Student: The target is an ADF-H domain-containing protein from Pentapetalae.

Target sequence: MANAVSGMAVHDECKLKFVELKAKRNYRFIIFKIEDQEVVVERLGNPDETYEEFTESLPANECRYAVYDFDFITDENCQKSKIFFIAWSPDTSKVRSKMVYASSKDRFKRELDGIQVELQATDPSEMSLDIIKGRAL

Starting minibinder: SSLSQEEIREAMAVFRAMVRMAIAQGASEEEVLTMMRNFRRFMESYGAQGNEEVMRFLRELRREVDEAYNQ

Tutor: Every structure and outcome here is a computed prediction, and none has been confirmed by experiment.

Student: What does Arg41→Lys do in the binder?

Tutor: Arg41, on the second helix, forms a salt bridge with the target's Asp106. The mutant comes out level with its parent, the starting design, which stays in place. Lysine keeps the charge but makes no steady contact, so this bridge seems dispensable.

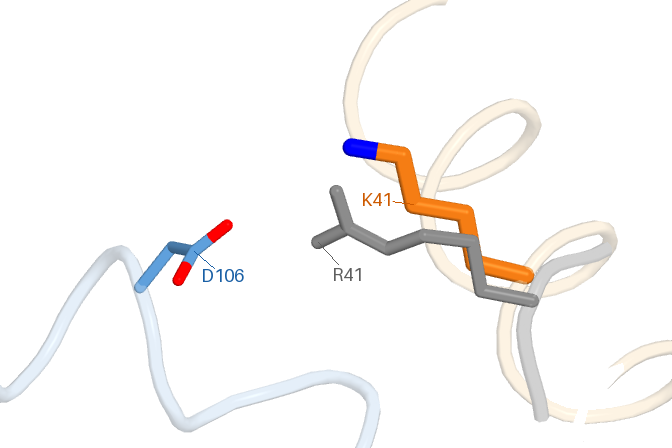
Arg41→Lys near Asp106, with the old side chain in gray, the new one in orange and target residues in blue. Dashes in these pictures mark polar contacts in a single prediction; only those that persist from model to model count as bonds in the text.

Student: And Met18→Lys?

Tutor: Met18, on the first helix, rests against the target's Met99 and Val100. Predicted binding is about unchanged, so the parent stays. The pose shifts, Lys18 only grazes the target's Ser103, and the binder's Phe15 loses contact with Met99. The contacts don't explain why this costs so little.

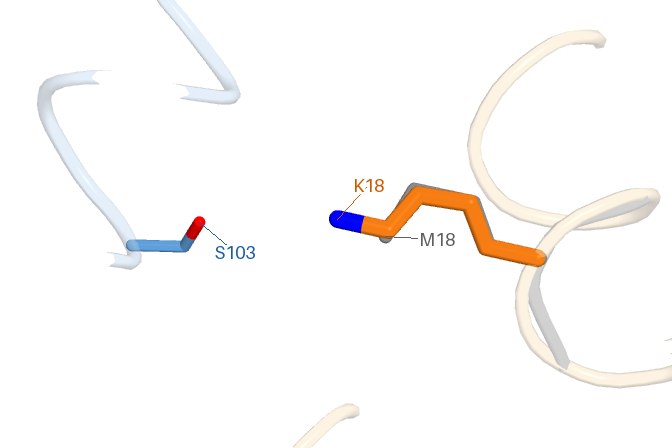
Met18→Lys near the target's Ser103, with the old binder laid onto the new pose.

Student: How about Gln25→Glu?

Tutor: Gln25, in the first helix, just brushes the target's Ala4 and Gly7. The prediction is a tie, and glutamine is kept. Glu25 only skims the target's Met1, so the added charge apparently finds no useful partner.

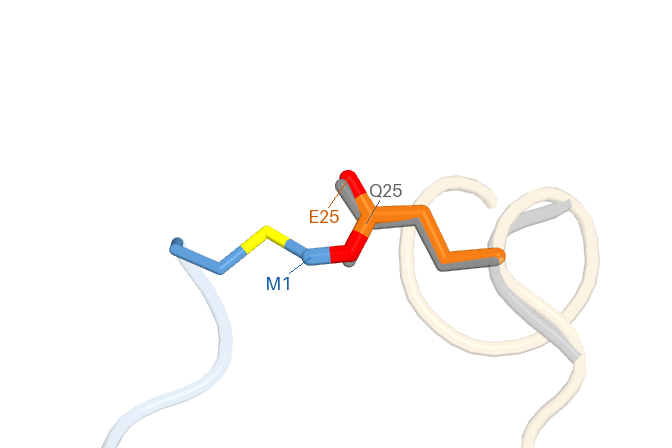
Gln25→Glu near the target's Met1, with the old binder overlaid on the new pose.

Student: What happens with Ala22→Gly?

Tutor: Ala22, on the same helix, lightly touches the target's Ser6 and Gly7. There is no real predicted change, and alanine stays. Gly22 is just as loosely placed, by the target's Val5 and Ser6, suggesting that the methyl group contributes little.

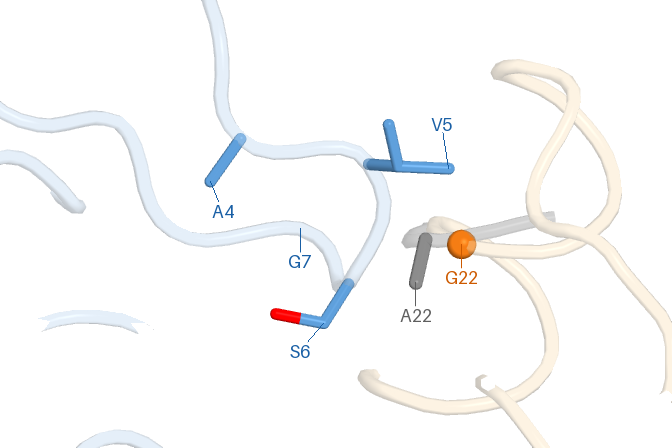
Ala22→Gly beside target residues Ala4, Val5, Ser6 and Gly7.

Student: And its neighbor, with Met21→Ser?

Tutor: Met21 makes glancing contact with the target's Gly7 and Gln37. The mutant is about equal by the score and is set aside. Serine has no lasting contact, so the long side chain seems to offer no net benefit.

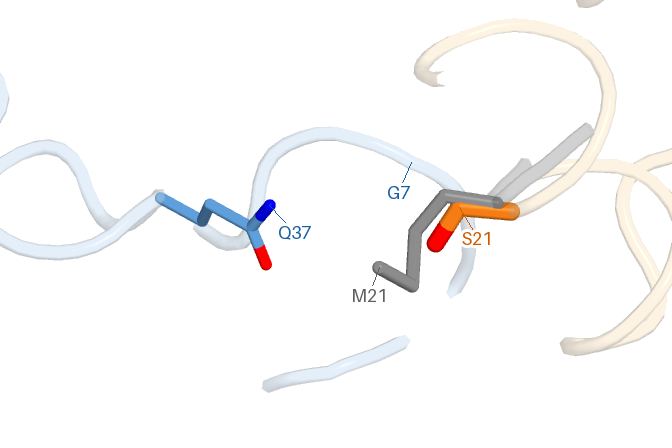
Met21→Ser with the target's Gly7 and Gln37.

Student: What about Phe42→Asn?

Tutor: Phe42, on the second helix, lies against the target's Val95, Lys98, Met99 and Ala102. The substitution brings a large predicted loss and is dropped. The mutant has no reliable pose, so I can't describe new contacts. A small polar amide is probably a poor replacement for a ring covering so much nonpolar surface.

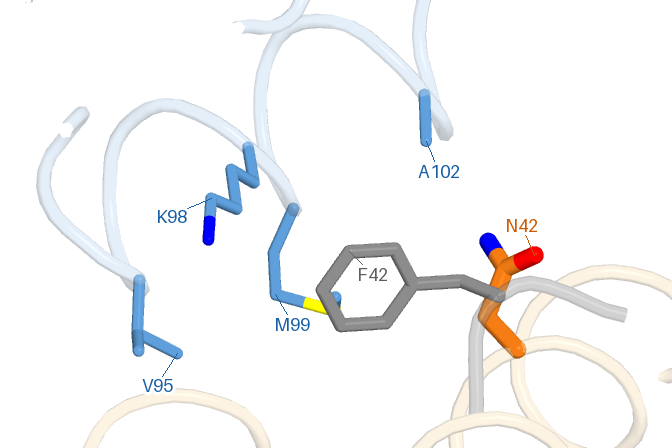
Phe42→Asn with the target's Val95, Lys98, Met99 and Ala102.

Student: How does Met21→Asn fare?

Tutor: This again replaces the methionine grazing the target's Gly7 and Gln37. It draws level in the prediction, leaving the parent unchanged. Asn21 forms a hydrogen bond to the backbone of Gly7, but such a bond may merely replace one to water.

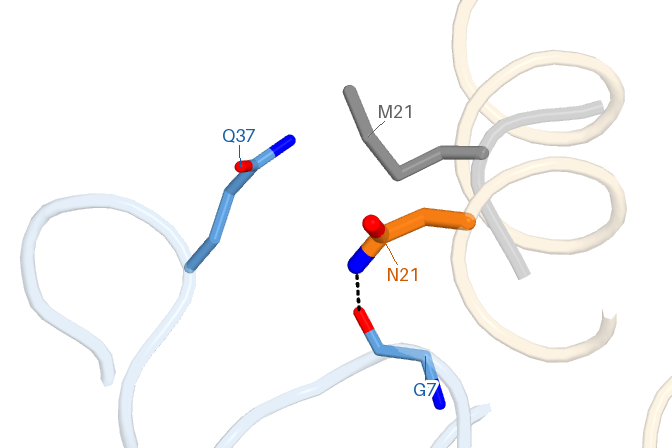
Met21→Asn with the target's Gly7 and Gln37.

Student: And Phe42→Ala?

Tutor: This removes the ring that covers the target's Val95, Lys98, Met99 and Ala102. It is predicted to weaken binding, so phenylalanine stays. The pose is again uncertain. Alanine is nonpolar, but presumably too small to fill the space.

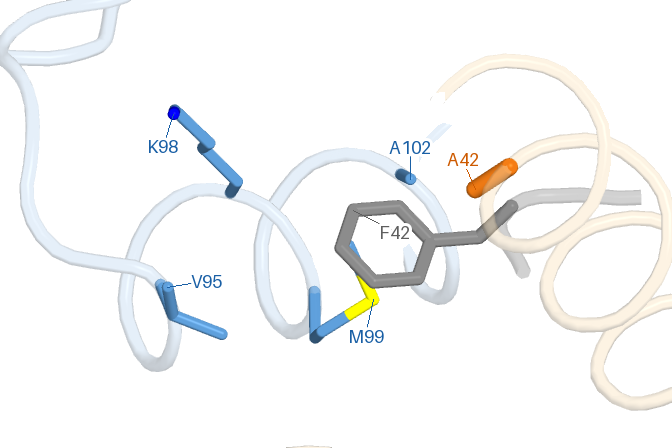
Phe42→Ala with target residues Val95, Lys98, Met99 and Ala102.

Student: What does Glu10→Gln do?

Tutor: Glu10, in the first helix, leans on the target's Val95. The mutant comes out behind in the prediction and is discarded, with no trustworthy pose to inspect. Glutamine has nearly the same shape without the charge, so a negative charge may matter here, near the target's Arg96.

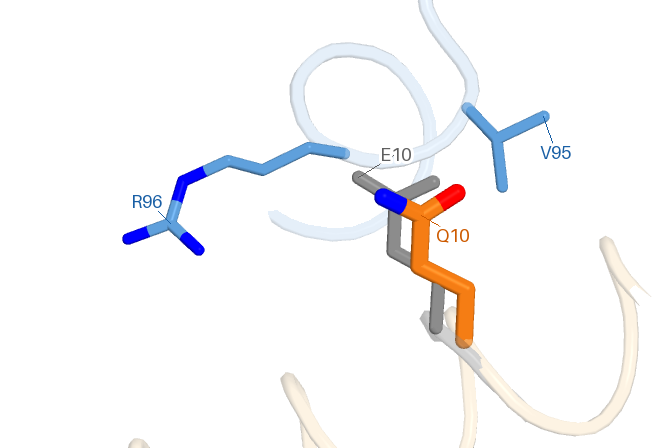
Glu10→Gln with the target's Val95 and Arg96.

Student: What about Phe42→Met?

Tutor: The ring lying across the target's Val95, Lys98, Met99 and Ala102 gives way to a flexible hydrophobic chain. This mutant is inferior by the score and isn't kept. Its placement is also uncertain. Together with asparagine and alanine, it suggests that the patch prefers a broad, rigid ring, and that hydrophobicity alone is insufficient.

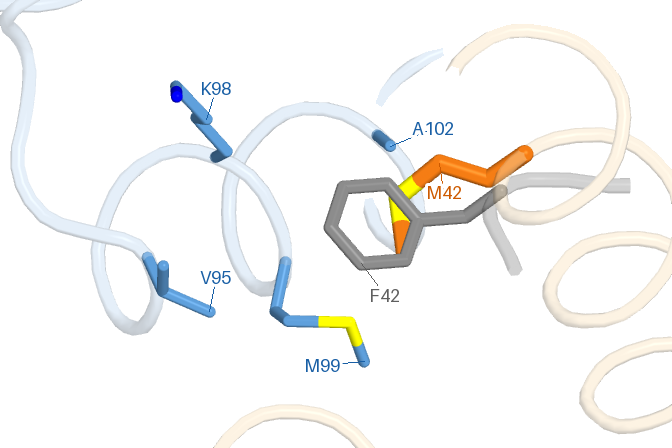
Phe42→Met alongside the target's Val95, Lys98, Met99 and Ala102.

Student: And Glu10→Asp?

Tutor: This shortens the side chain resting on the target's Val95 by one carbon. It is predicted to strengthen binding, and the mutant becomes the parent. Asp10 trades that contact for a salt bridge with the target's Arg96. Given the glutamine result, the position seems to favor a negative charge, with the shorter chain placing it better.

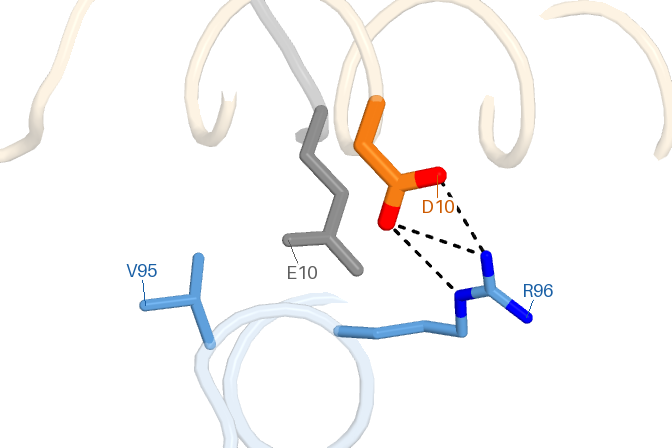
Glu10→Asp with the target's Val95 and Arg96.

Student: How does Phe15→His fare?

Tutor: In this parent, Phe15 on the first helix sits against the target's Met99 and Ser103. The result is a predicted loss, so phenylalanine is retained. His15 only brushes Met99. The binder's Met18 also loses the target's Met99, and its Thr34 loses the target's Asp106, though its Glu31 gains contact with the target's Val5. A smaller, more polar ring likely loosens the hydrophobic cluster around Met99.

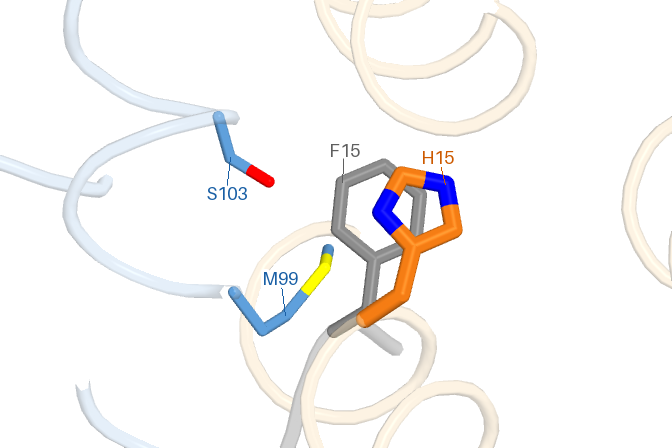
Phe15→His with the target's Met99 and Ser103.

Student: What about Met21→Ala?

Tutor: Met21 now presses against the target's Gly7. The substitution gives a large predicted gain and is carried forward alongside Asp10. Ala21 hardly touches Gly7, so the contacts don't explain the gain. Alanine may relieve crowding while supporting the helix better than serine or asparagine would. Those two made no difference, but they were tried in an earlier parent, so the comparison is imperfect.

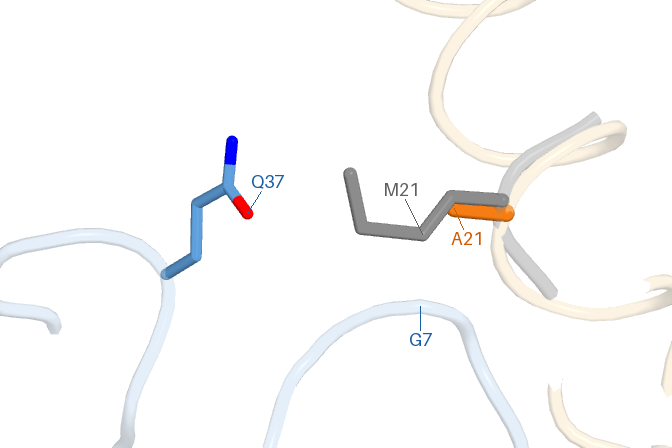
Met21→Ala near the target's Gly7 and Gln37.

Student: And Ala11→Leu?

Tutor: Ala11, in the first helix, contacts only the target's Met99. The mutant comes out ahead in the prediction and takes over as parent. Leu11 reaches the target's Val95 and Arg96 as well as Met99. The binder's Tyr46 gains contact with Val95 and a hydrogen bond to the target's Lys98, while the binder's Glu7 leaves Val95. Leucine probably fills nonpolar space that alanine leaves empty.

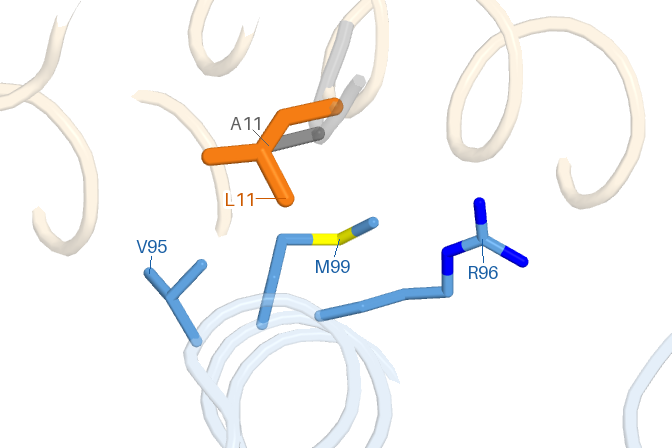
Ala11→Leu with the target's Val95, Arg96 and Met99.

Student: What does Glu31→Arg do?

Tutor: In the current parent, Glu31 on the second helix lies against the target's Arg107 and forms a salt bridge with its Arg110. The charge reversal is predicted to weaken binding greatly and is rejected. Arg31 still touches Arg107, but the bridge is gone and two positive charges now sit close together, which probably accounts for the loss. A new contact between the binder's Gln25 and the target's Ser6 doesn't make up for it.

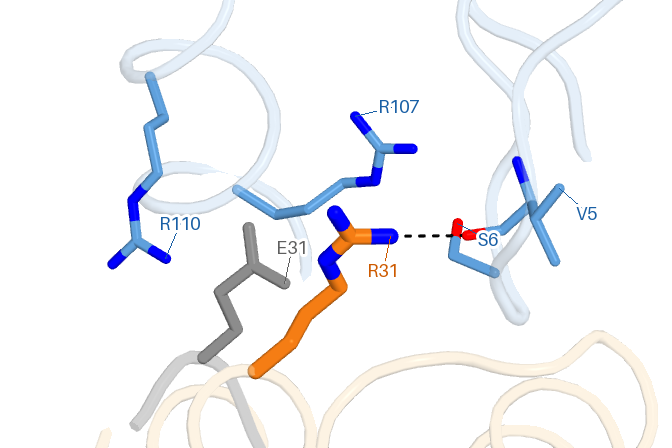
Glu31→Arg with the target's Val5, Ser6, Arg107 and Arg110.

Student: How about Met35→Ala?

Tutor: Met35, also on the second helix, makes only faint contact with the target's Ser103. The mutant falls behind in the prediction, so methionine stays. Ala35 touches Ser103 just as faintly, leaving the loss unexplained by target contacts. Methionine might help hold the binder's own helices together.

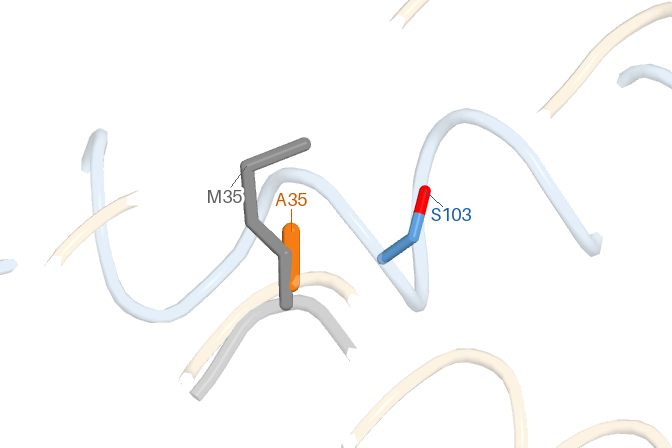
Met35→Ala near the target's Ser103.

Student: And Glu31→Tyr?

Tutor: This replaces the glutamate that touches the target's Arg107 and pairs with its Arg110. The mutant is inferior by the score, and the parent stands. Tyr31 lies against the target's Ser6, Gly7 and Arg107 and hydrogen bonds to the backbone of its Met8. The binder's Asn38 gains contact with the target's Ser103, while its Thr34 loses the target's Asp106. The extra contacts apparently can't replace the salt bridge. That fits arginine faring worse still, since it adds repulsion as well.

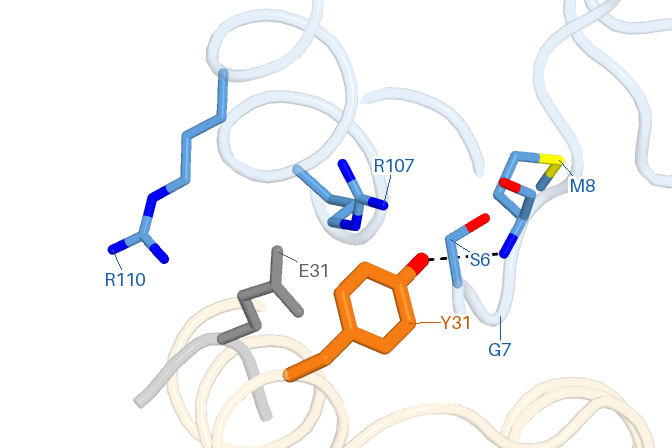
Glu31→Tyr with the target's Ser6, Gly7, Met8, Arg107 and Arg110.

Student: Which design is best overall?

Tutor: The one carrying Glu10→Asp, Met21→Ala and Ala11→Leu. It comes out far ahead of the starting design in the prediction, and its interface is modelled with confidence.

Final sequence: SSLSQEEIRDLMAVFRAMVRAAIAQGASEEEVLTMMRNFRRFMESYGAQGNEEVMRFLRELRREVDEAYNQ

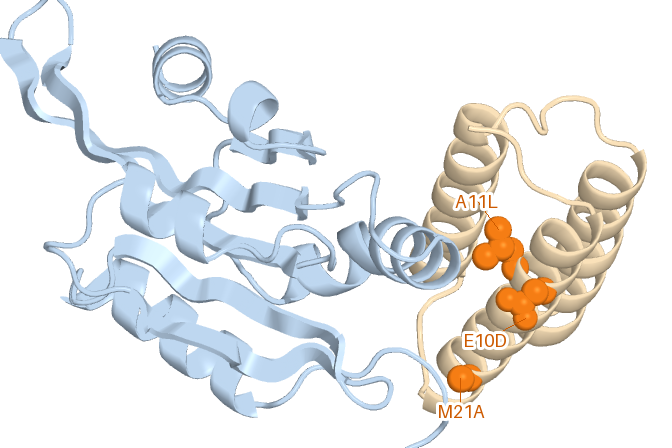
The whole final complex, with the target in pale blue, the binder in pale orange and the side chains that differ from the start as orange spheres.

Student: So what does this target want from a binder?

Tutor: The predictions favor a hydrophobic center over the target's Val95, Met99, Val100 and Ala102. On the binder, that means phenylalanine at 42 and 15 and leucine rather than alanine at 11. The binder's Leu3, Val14, Met18, Phe39 and Tyr46 complete the cover, though lysine at 18 is tolerated and the others are untested.

On either side, they favor acidic residues facing the target's arginines. The binder's Asp10 pairs with Arg96, and its Glu31 with Arg110, which the binder's Glu30 also reaches. The target's Asp106 meets the binder's Thr34 and Asn38, while a salt bridge to it from position 41 appears optional. Alanine is favored at binder position 21 and methionine at 35, for reasons the contacts don't show.

The predictions argue against smaller or more polar replacements for those two phenylalanines, against removing the negative charge at 10 or 31, and especially against a positive charge at 31. New contacts with the target's N-terminal loop, as Asn21 and Tyr31 make, bring no predicted gain in these mutants.